The target is a phage tail assembly protein from Pseudomonadota.

Target sequence: MAETATQKPGVLKEVKLPSGAQAIFYRRKGVALINAQRKAGGDSSRVAFALLSEIVEVDGKPCLMEDFDEMDLFDVMRLSEELGELGKSGQTPKP

Starting minibinder sequence: SRKEELIREASAIMFKALMKRTGGDEALARRDLARVREVFREASEEDLEEQVRRLKKAEGKGEEQVLSALMNFIASRGAAAQ

Predicted structure:
């Protein structure tokens, strides 16, 4: 069970990705969901990447939706798993 | 079994997408596929039936949509797989 206590203001969890990169999941307000839906453009297959692009920084840098298309697969899979964990706890919108 | 058939079908779609994503690096695509198949094995047969339908639809749109559909599946199941 990946229980991550928020150590800093606005941070929900920090995750070391399989590649060694550091991901930080931020607590976002409801506008992030609206922005994610706009980014997905009605394509339900893109919703998870849209949400990740609103919530996650990797190695201190924000990610564009398109960055996940080029990212190491195991890293993206881990990001997706952690997104799902937060959605079940009610801390982030579910995709 | 039915579930094994679904896993094989989903895997075939994923392999094509992974081959394109890796630029034709079959060894890497097969390593990636093995990890993806672990996700499919953890899913219920019912969820896999739906995922196969979504993967087939995404396949027609392109490899990026196939990978995105996988990530949606993973995110929707992350906490449920506890």
């Amino acid at each position: 069970m990946a229980e991550t206590a928020t150590q800093k203001p606005g941070v929900l969890k920090e995750v070391k990705l399989p590649s060694g990169a550091q991901a930080i999941f931020y607590r976002r307000k409801g506008v992030a969901l609206i922005n994610a839906q706009r980014k997905a453009g009605g394509d339900s297959s893109r919703v998870a990447f849209a949400l990740l692009s609103e919530i996650v920084e990797v190695d201190g840098k924000p990610c564009l939706m398109e960055d996940f298309d080029e990212m190491d697969l195991f890293d993206v899979m881990r990001l997706s798993e952690e997104l799902g964990e937060l959605g079940k706890s009610g801390q982030t919108p579910k995709p | 079994s039915r579930k094994e058939e679904l896993i094989r079908e989903a895997s075939a779609i994923m392999f094509k997408a992974l081959m394109k994503r890796t630029g034709g690096d079959e060894a890497l695509a097969r390593r990636d596929l093995a990890r993806v198949r672990e996700v499919f094995r953890e899913a219920s047969e019912e969820d896999l039936e739906e995922q196969v339908r979504r993967l087939k639809k995404a396949e027609g749109k392109g490899e990026e949509q196939v990978l995105s559909a996988l990530m949606n599946f993973i995110a929707s199941r992350g906490a449920a797989a506890q």

All structures and binding effects described here are predicted by computation, not measured in a laboratory.

Q: In helix 4 of the binder, Glu64 lies against the target's Asp69. What would you expect Glu64→Asn to do to the strength of binding, if anything?

A: It is predicted to strengthen it, and this candidate becomes the best design so far. Asn64 still touches Asp69, but carries no charge. Relief of the repulsion between neighbouring carboxylates probably outweighs the loss of a hydrogen bond from binder Arg21 to the backbone of target Phe68.

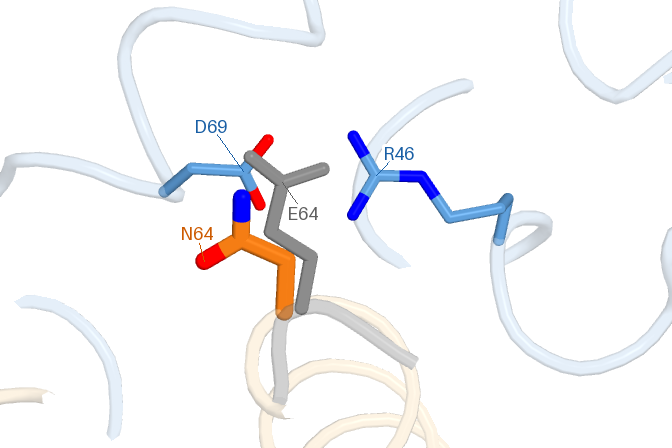
Glu64→Asn beside target Arg46 and Asp69, with the old side chain in gray, the new one in orange and target residues in blue. Throughout, dashed lines are the polar contacts of just the one model drawn; the description keeps to bonds found in a majority of the models.

Q: Further along helix 4, binder Gly78 only grazes target Gly84 and Glu85. Does Gly78→Ala favour or disfavour binding?

A: It favours predicted binding, and the mutation is carried forward with Asn64. Ala78 rests against target Glu81 and Gly84, and binder Ala79 now reaches Gly84 too. The added methyl group likely fills a small gap, and alanine also steadies a helix better than glycine does.

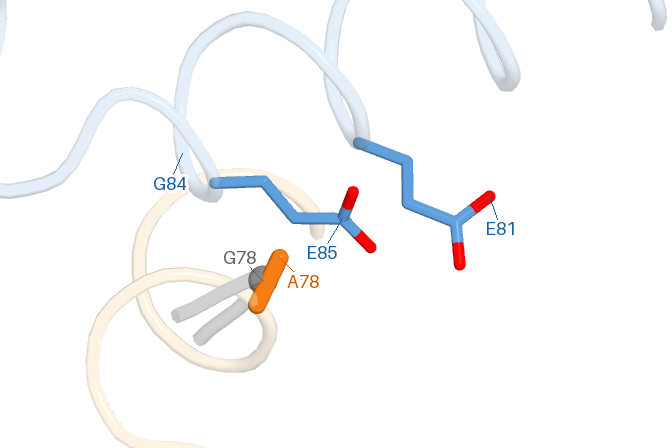
Gly78→Ala with target Glu81, Gly84 and Glu85.

Q: Binder Gln65, in helix 4, makes only faint contact with target Asp43, Ser45 and Arg46. Is Gln65→Glu a neutral change as far as binding goes?

A: No, it is predicted to be detrimental, so Gln65 stays. Glu65 puts a negative charge close to Asp43 and forms no salt bridge with Arg46. Since glutamate and glutamine are almost the same shape, charge repulsion is the likely cause.

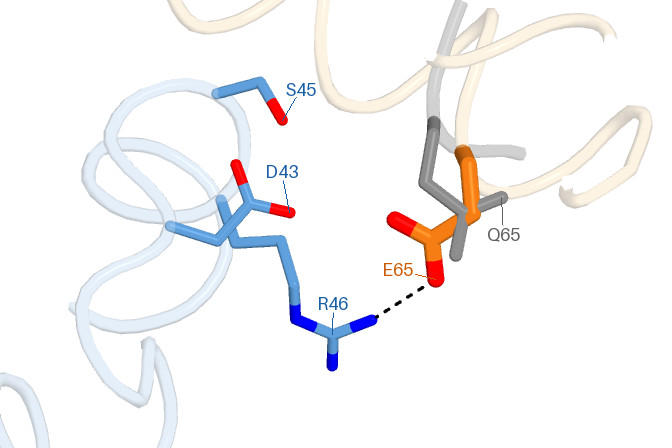
Gln65→Glu with target Asp43, Ser45 and Arg46.

Q: Binder Ser68, in helix 4, hydrogen-bonds to the backbone of target Ser45 and sits against Arg46 and Phe49. Will the target be bound less tightly after Ser68→Val?

A: Yes, the prediction is for looser binding, and the mutation is dropped. Valine touches the same residues but has no hydroxyl to make the hydrogen bond. A salt bridge from binder Lys61 to target Asp43 also disappears, as does a hydrogen bond from binder Asn72 to the backbone of target Ser44. The branched side chain may unsettle a snug, polar site.

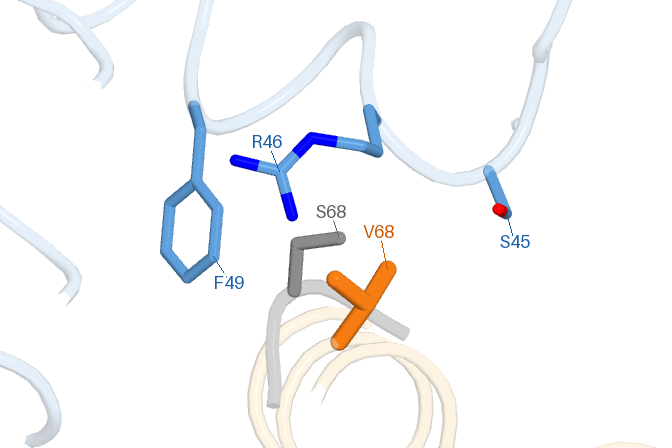
Ser68→Val with target Ser45, Arg46 and Phe49.

Q: Binder Met71, in the middle of helix 4, nestles among target Phe49, Leu73, Val76, Met77 and Ser80. After Met71→Leu, does the binder hold the target more or less avidly?

A: Less avidly, by the prediction, so Met71 is kept. Leu71 retains the other contacts but no longer reaches Leu73. Both side chains are hydrophobic, so shape is the likely difference: long, unbranched methionine can adapt to this pocket more readily than leucine.

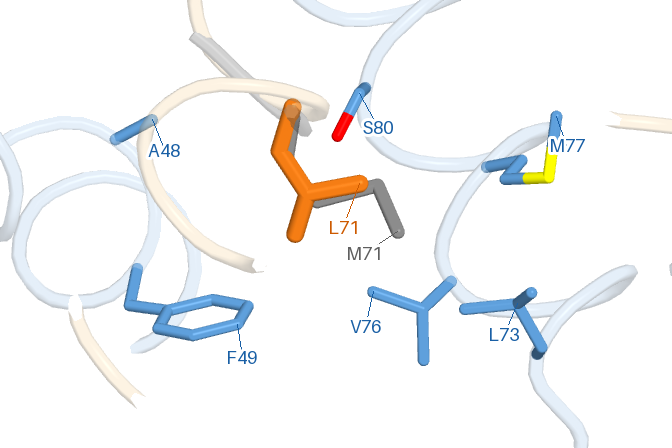
Met71→Leu with target Ala48, Phe49, Leu73, Val76, Met77 and Ser80.

Q: Binder Gln65 still just brushes target Asp43, Ser45 and Arg46. What effect, if any, would you expect from Gln65→Arg?

A: Binding is predicted to strengthen, and Arg65 joins Asn64 and Ala78 in the best design so far. It forms a salt bridge with Asp43 and lies along Arg46, despite their shared positive charge. Together with the glutamate result, this suggests that Asp43 sets the charge preference at this position.

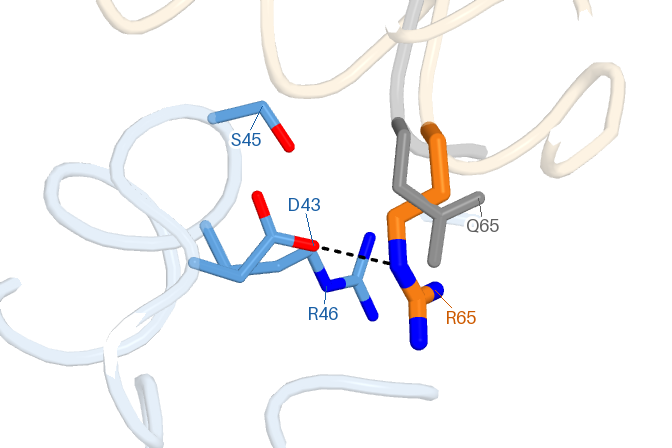
Gln65→Arg with target Asp43, Ser45 and Arg46.

Q: Binder Ser68 now hydrogen-bonds to target Arg46 as well as to the Ser45 backbone, and still touches Phe49. Does Ser68→Asp work for or against binding?

A: Against it, in the model, and serine stays. Asp68 touches Ser45, Arg46 and Phe49, but loses serine's hydrogen bonds and gains no salt bridge with Arg46. A new salt bridge between binder Arg31 and target Asp72 does not make up the difference. As with valine, the missing hydrogen bonding is a plausible cause.

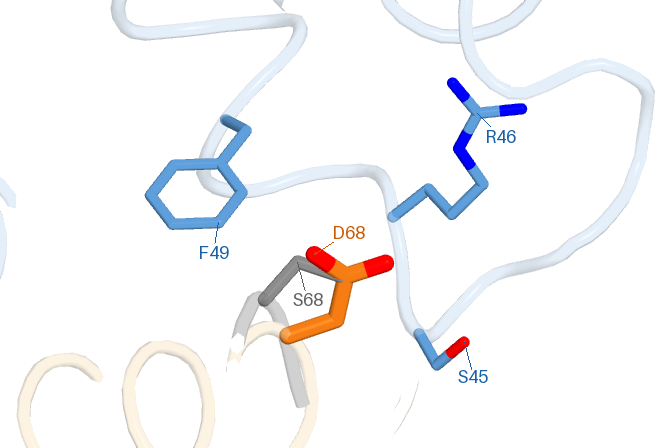
Ser68→Asp with target Ser45, Arg46 and Phe49.

Q: Binder Ser76, in helix 4, lightly touches Pro95 at the end of the target chain. Is Ser76→Ile neutral for binding?

A: Yes, it is predicted to be about neutral, and it is not adopted. Ile76 makes fuller contact with Pro95, but covering a terminal residue that is probably mobile seems to add little.

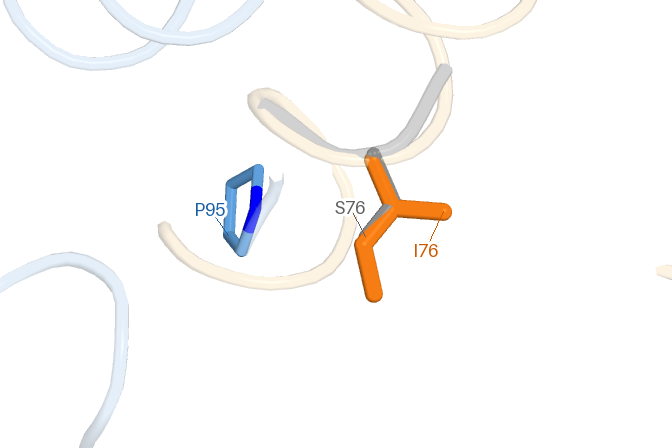
Ser76→Ile with target Pro95.

Q: Binder Ile74, in helix 4, leans on target Met77, Ser80 and Glu81. Will the target be held less tightly after Ile74→Ala?

A: Yes, predicted binding is far weaker, and Ile74 is retained. The candidate cannot be placed on the target with confidence, so its contacts are unknown. Isoleucine's hydrophobic bulk against this target helix is presumably a main support of the interface, and a methyl group is too small to replace it.

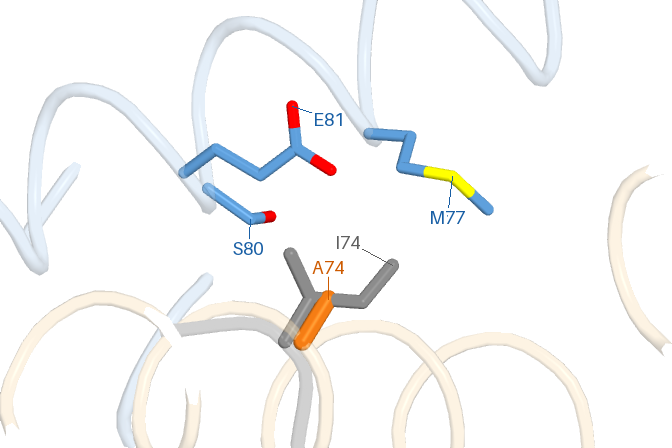
Ile74→Ala with target Met77, Ser80 and Glu81.

Q: From helix 2, binder Arg35 lies across target Phe74 and Met77. After Arg35→Tyr, is the target bound more or less avidly?

A: Much less avidly, the model suggests, and the mutation is discarded. Tyr35 touches Phe74 but not Met77, and binder Met71 loses contact with target Leu73. A rigid, neutral ring may be a poor substitute for arginine's long, flexible, charged side chain.

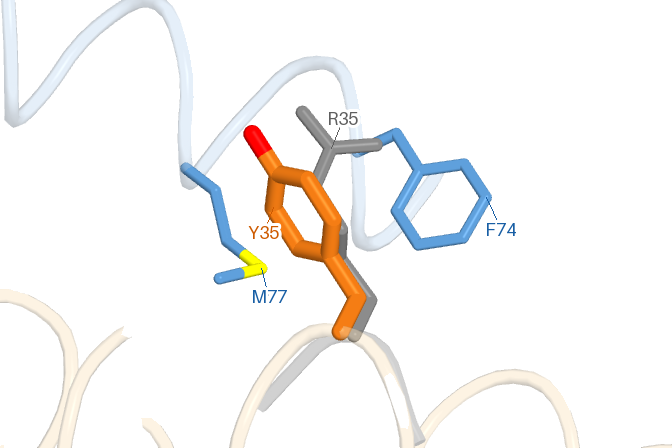
Arg35→Tyr with target Phe74 and Met77.

Q: With binder Arg35 still against target Phe74 and Met77, what would you expect Arg35→Ile to do?

A: It is predicted to weaken binding greatly, so Arg35 stays. Ile35 keeps contact with Phe74 and Met77, so the local contacts do not explain the drop. Elsewhere, binder Arg21 and Met71 come away from target Leu73, and binder Ser68 sits less closely against target Arg46. Hydrophobic character alone appears insufficient here.

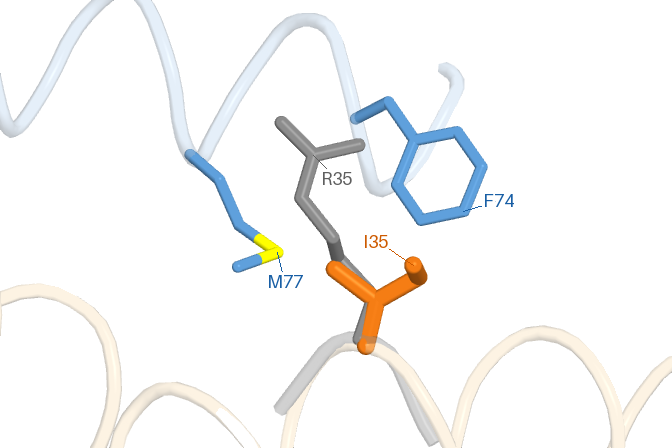
Arg35→Ile with target Phe74 and Met77.

Q: At the same contact with target Phe74 and Met77, does the binder mutation Arg35→Lys favour or disfavour binding?

A: It does neither to any clear degree in the prediction, and arginine is kept. Lys35 preserves the contacts with Phe74 and Met77. Lysine shares arginine's reach, flexibility and positive charge, which tyrosine and isoleucine do not combine. These features probably matter, though the candidates do not separate them.

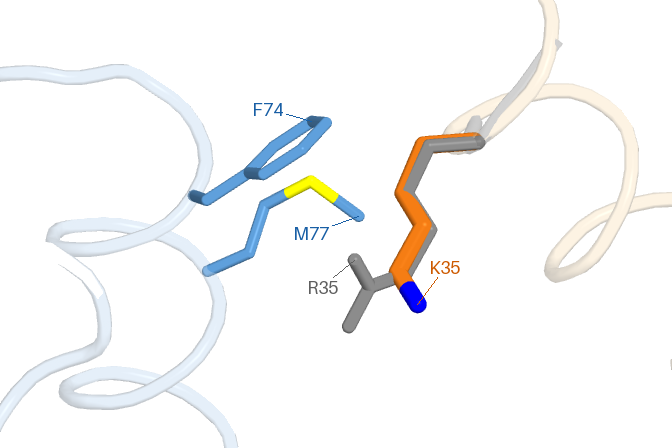
Arg35→Lys with target Phe74 and Met77.

Q: Binder Leu67, in helix 4, sits against target Phe49 and Asp69. Is Leu67→Gly a neutral change?

A: No, it is predicted to be highly detrimental, and Leu67 stays. No reliable bound arrangement emerges. Glycine removes the hydrophobic cover over Phe49 and tends to loosen a helix, and either effect could contribute.

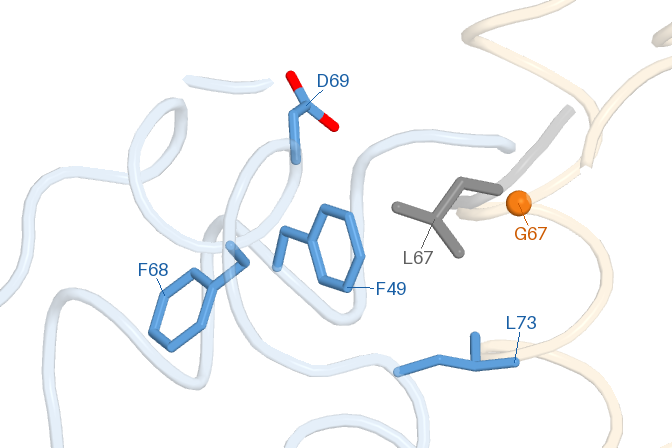
Leu67→Gly with target Phe49, Phe68, Asp69 and Leu73.

Q: Binder Ser68 retains its hydrogen bonds to target Arg46 and the Ser45 backbone, next to Phe49. Will binding be looser after Ser68→Asn?

A: Yes, it is computed to be looser, and serine remains. Asn68 touches Arg46 and Phe49 but, although polar, does not reproduce the hydrogen bonds. Valine, aspartate and asparagine are all larger than serine and all lose this bonding, which suggests that the site suits a small, precisely placed hydroxyl.

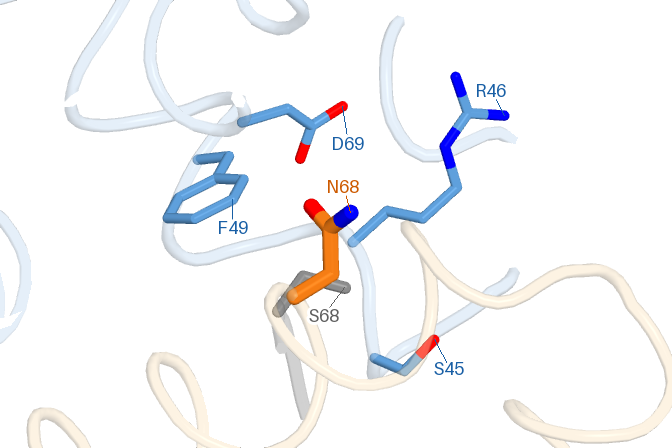
Ser68→Asn with target Ser45, Arg46, Phe49 and Asp69.

Q: In the binder's C-terminal loop, the backbone of Ala81 hydrogen-bonds to target Lys88. Is the target bound more or less avidly after Ala81→Asp?

A: Apparently neither; predicted binding looks much the same, and Ala81 is kept. Asp81 only skims Lys88, with no salt bridge, and the backbone hydrogen bond is gone. This flexible end probably contributes little either way.

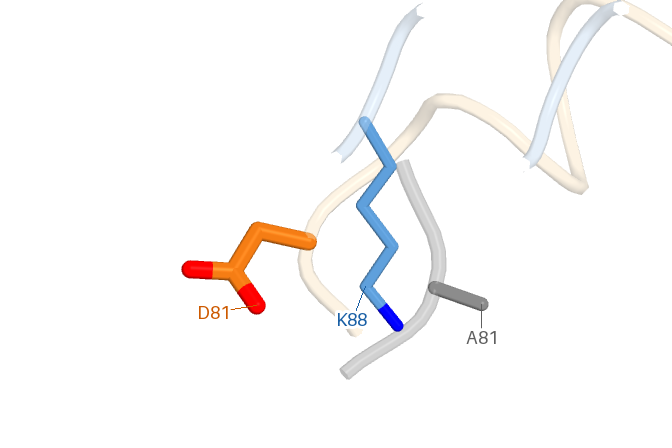
Ala81→Asp with target Lys88.

Q: Binder Arg41, in helix 2, has no lasting contact with the target. What would you expect Arg41→Glu to do to binding, if anything?

A: Next to nothing, according to the prediction, and it is not carried forward. Glu41 also stays clear of the target, which is probably why even a charge reversal is tolerated.

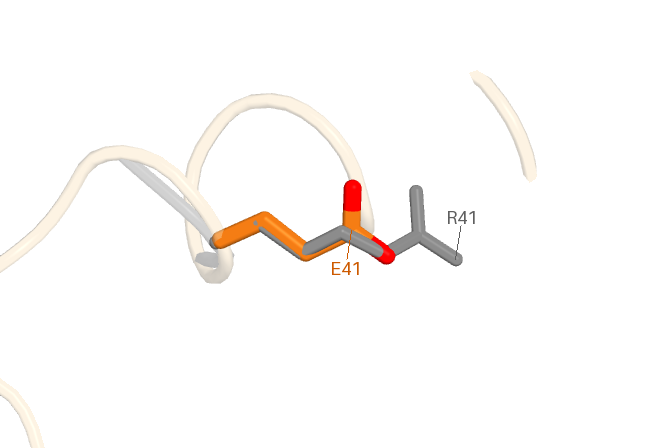
Arg41→Glu, with no target residue close enough to be drawn.

Q: Binder Ser76 still makes only glancing contact with target Pro95. Does Ser76→Gly favour or disfavour binding?

A: It disfavours predicted binding, so Ser76 stays. Gly76 has no persistent contact with the target. Since fuller contact through isoleucine brought no gain, losing Pro95 seems an unlikely explanation on its own. Glycine may instead make helix 4 too flexible.

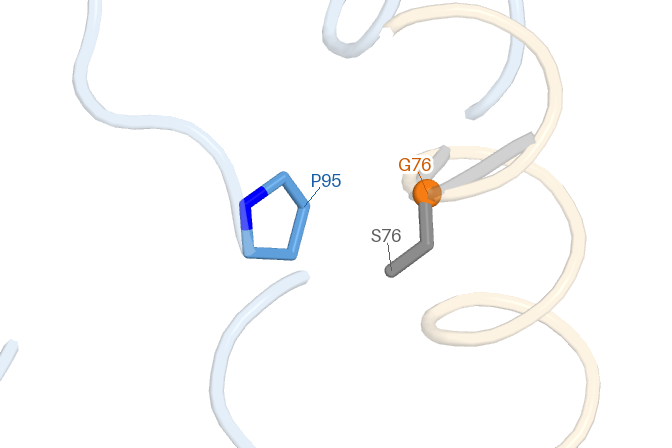
Ser76→Gly with target Pro95.

Q: Binder Arg31, in helix 2, just reaches target Phe74. Is Arg31→His neutral as far as binding goes?

A: Yes, roughly neutral in the model, and Arg31 is kept. His31 settles against Phe74, while binder Arg21 loses its contact with target Leu73 and its hydrogen bond to the backbone of target Phe68. The gain and the losses may offset each other.

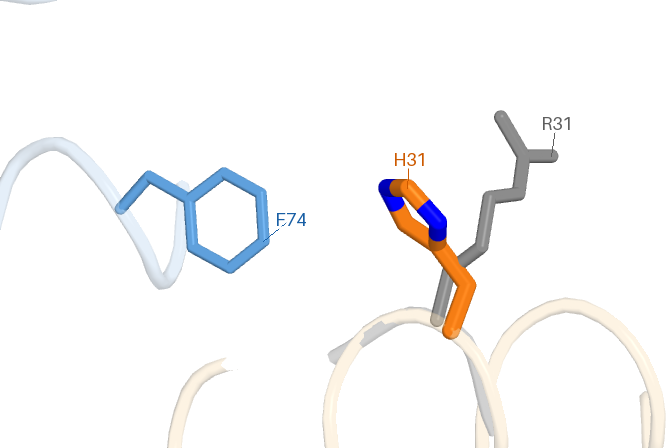
Arg31→His with target Phe74.

The best design overall carries Glu64→Asn, Gln65→Arg and Gly78→Ala. Its interface is modelled with confidence, and its predicted binding is far better than that of the starting design.

Final sequence: SRKEELIREASAIMFKALMKRTGGDEALARRDLARVREVFREASEEDLEEQVRRLKKAEGKGENRVLSALMNFIASRAAAAQ

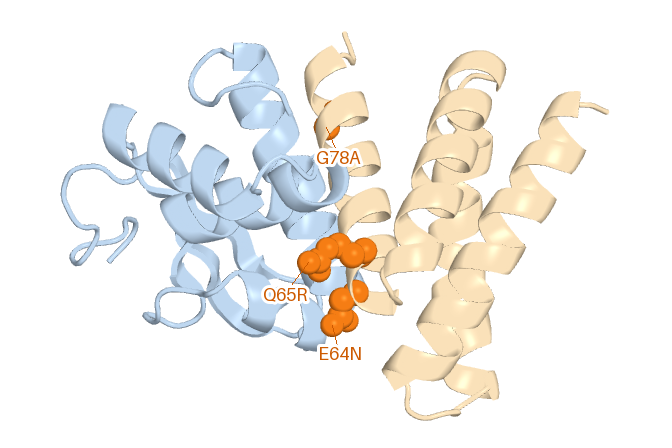
The final complex, with the target in pale blue, the binder in pale orange and the side chains that differ from the start as orange spheres.

Against this target, the predictions favour a hydrophobic centre on binder helix 4: Leu67 over target Phe49, flexible Met71 in the pocket bounded by target Phe49, Leu73, Val76, Met77 and Ser80, and bulky Ile74 against target Met77. Beside these, binder position 68 needs serine's small hydroxyl for target Ser45 and Arg46. From helix 2, position 35 needs a long, basic side chain, arginine or lysine, across target Phe74 and Met77. Binder Arg21 adds hydrogen bonds to the backbone of target Phe68, Asp69 and Met71.

The predicted gains lie around that centre: neutral asparagine at binder position 64, which in the final model hydrogen-bonds to target Asp69; arginine at 65, paired with target Asp43; and alanine at 78, against target Glu81 and Gly84. The predictions argue against acidic residues at binder positions 64 and 65, glycine at 67, 76 or 78, larger side chains at 68, leucine at 71, alanine at 74, and tyrosine or isoleucine at 35. The mutations tried at 31, 41 and 81 make little predicted difference.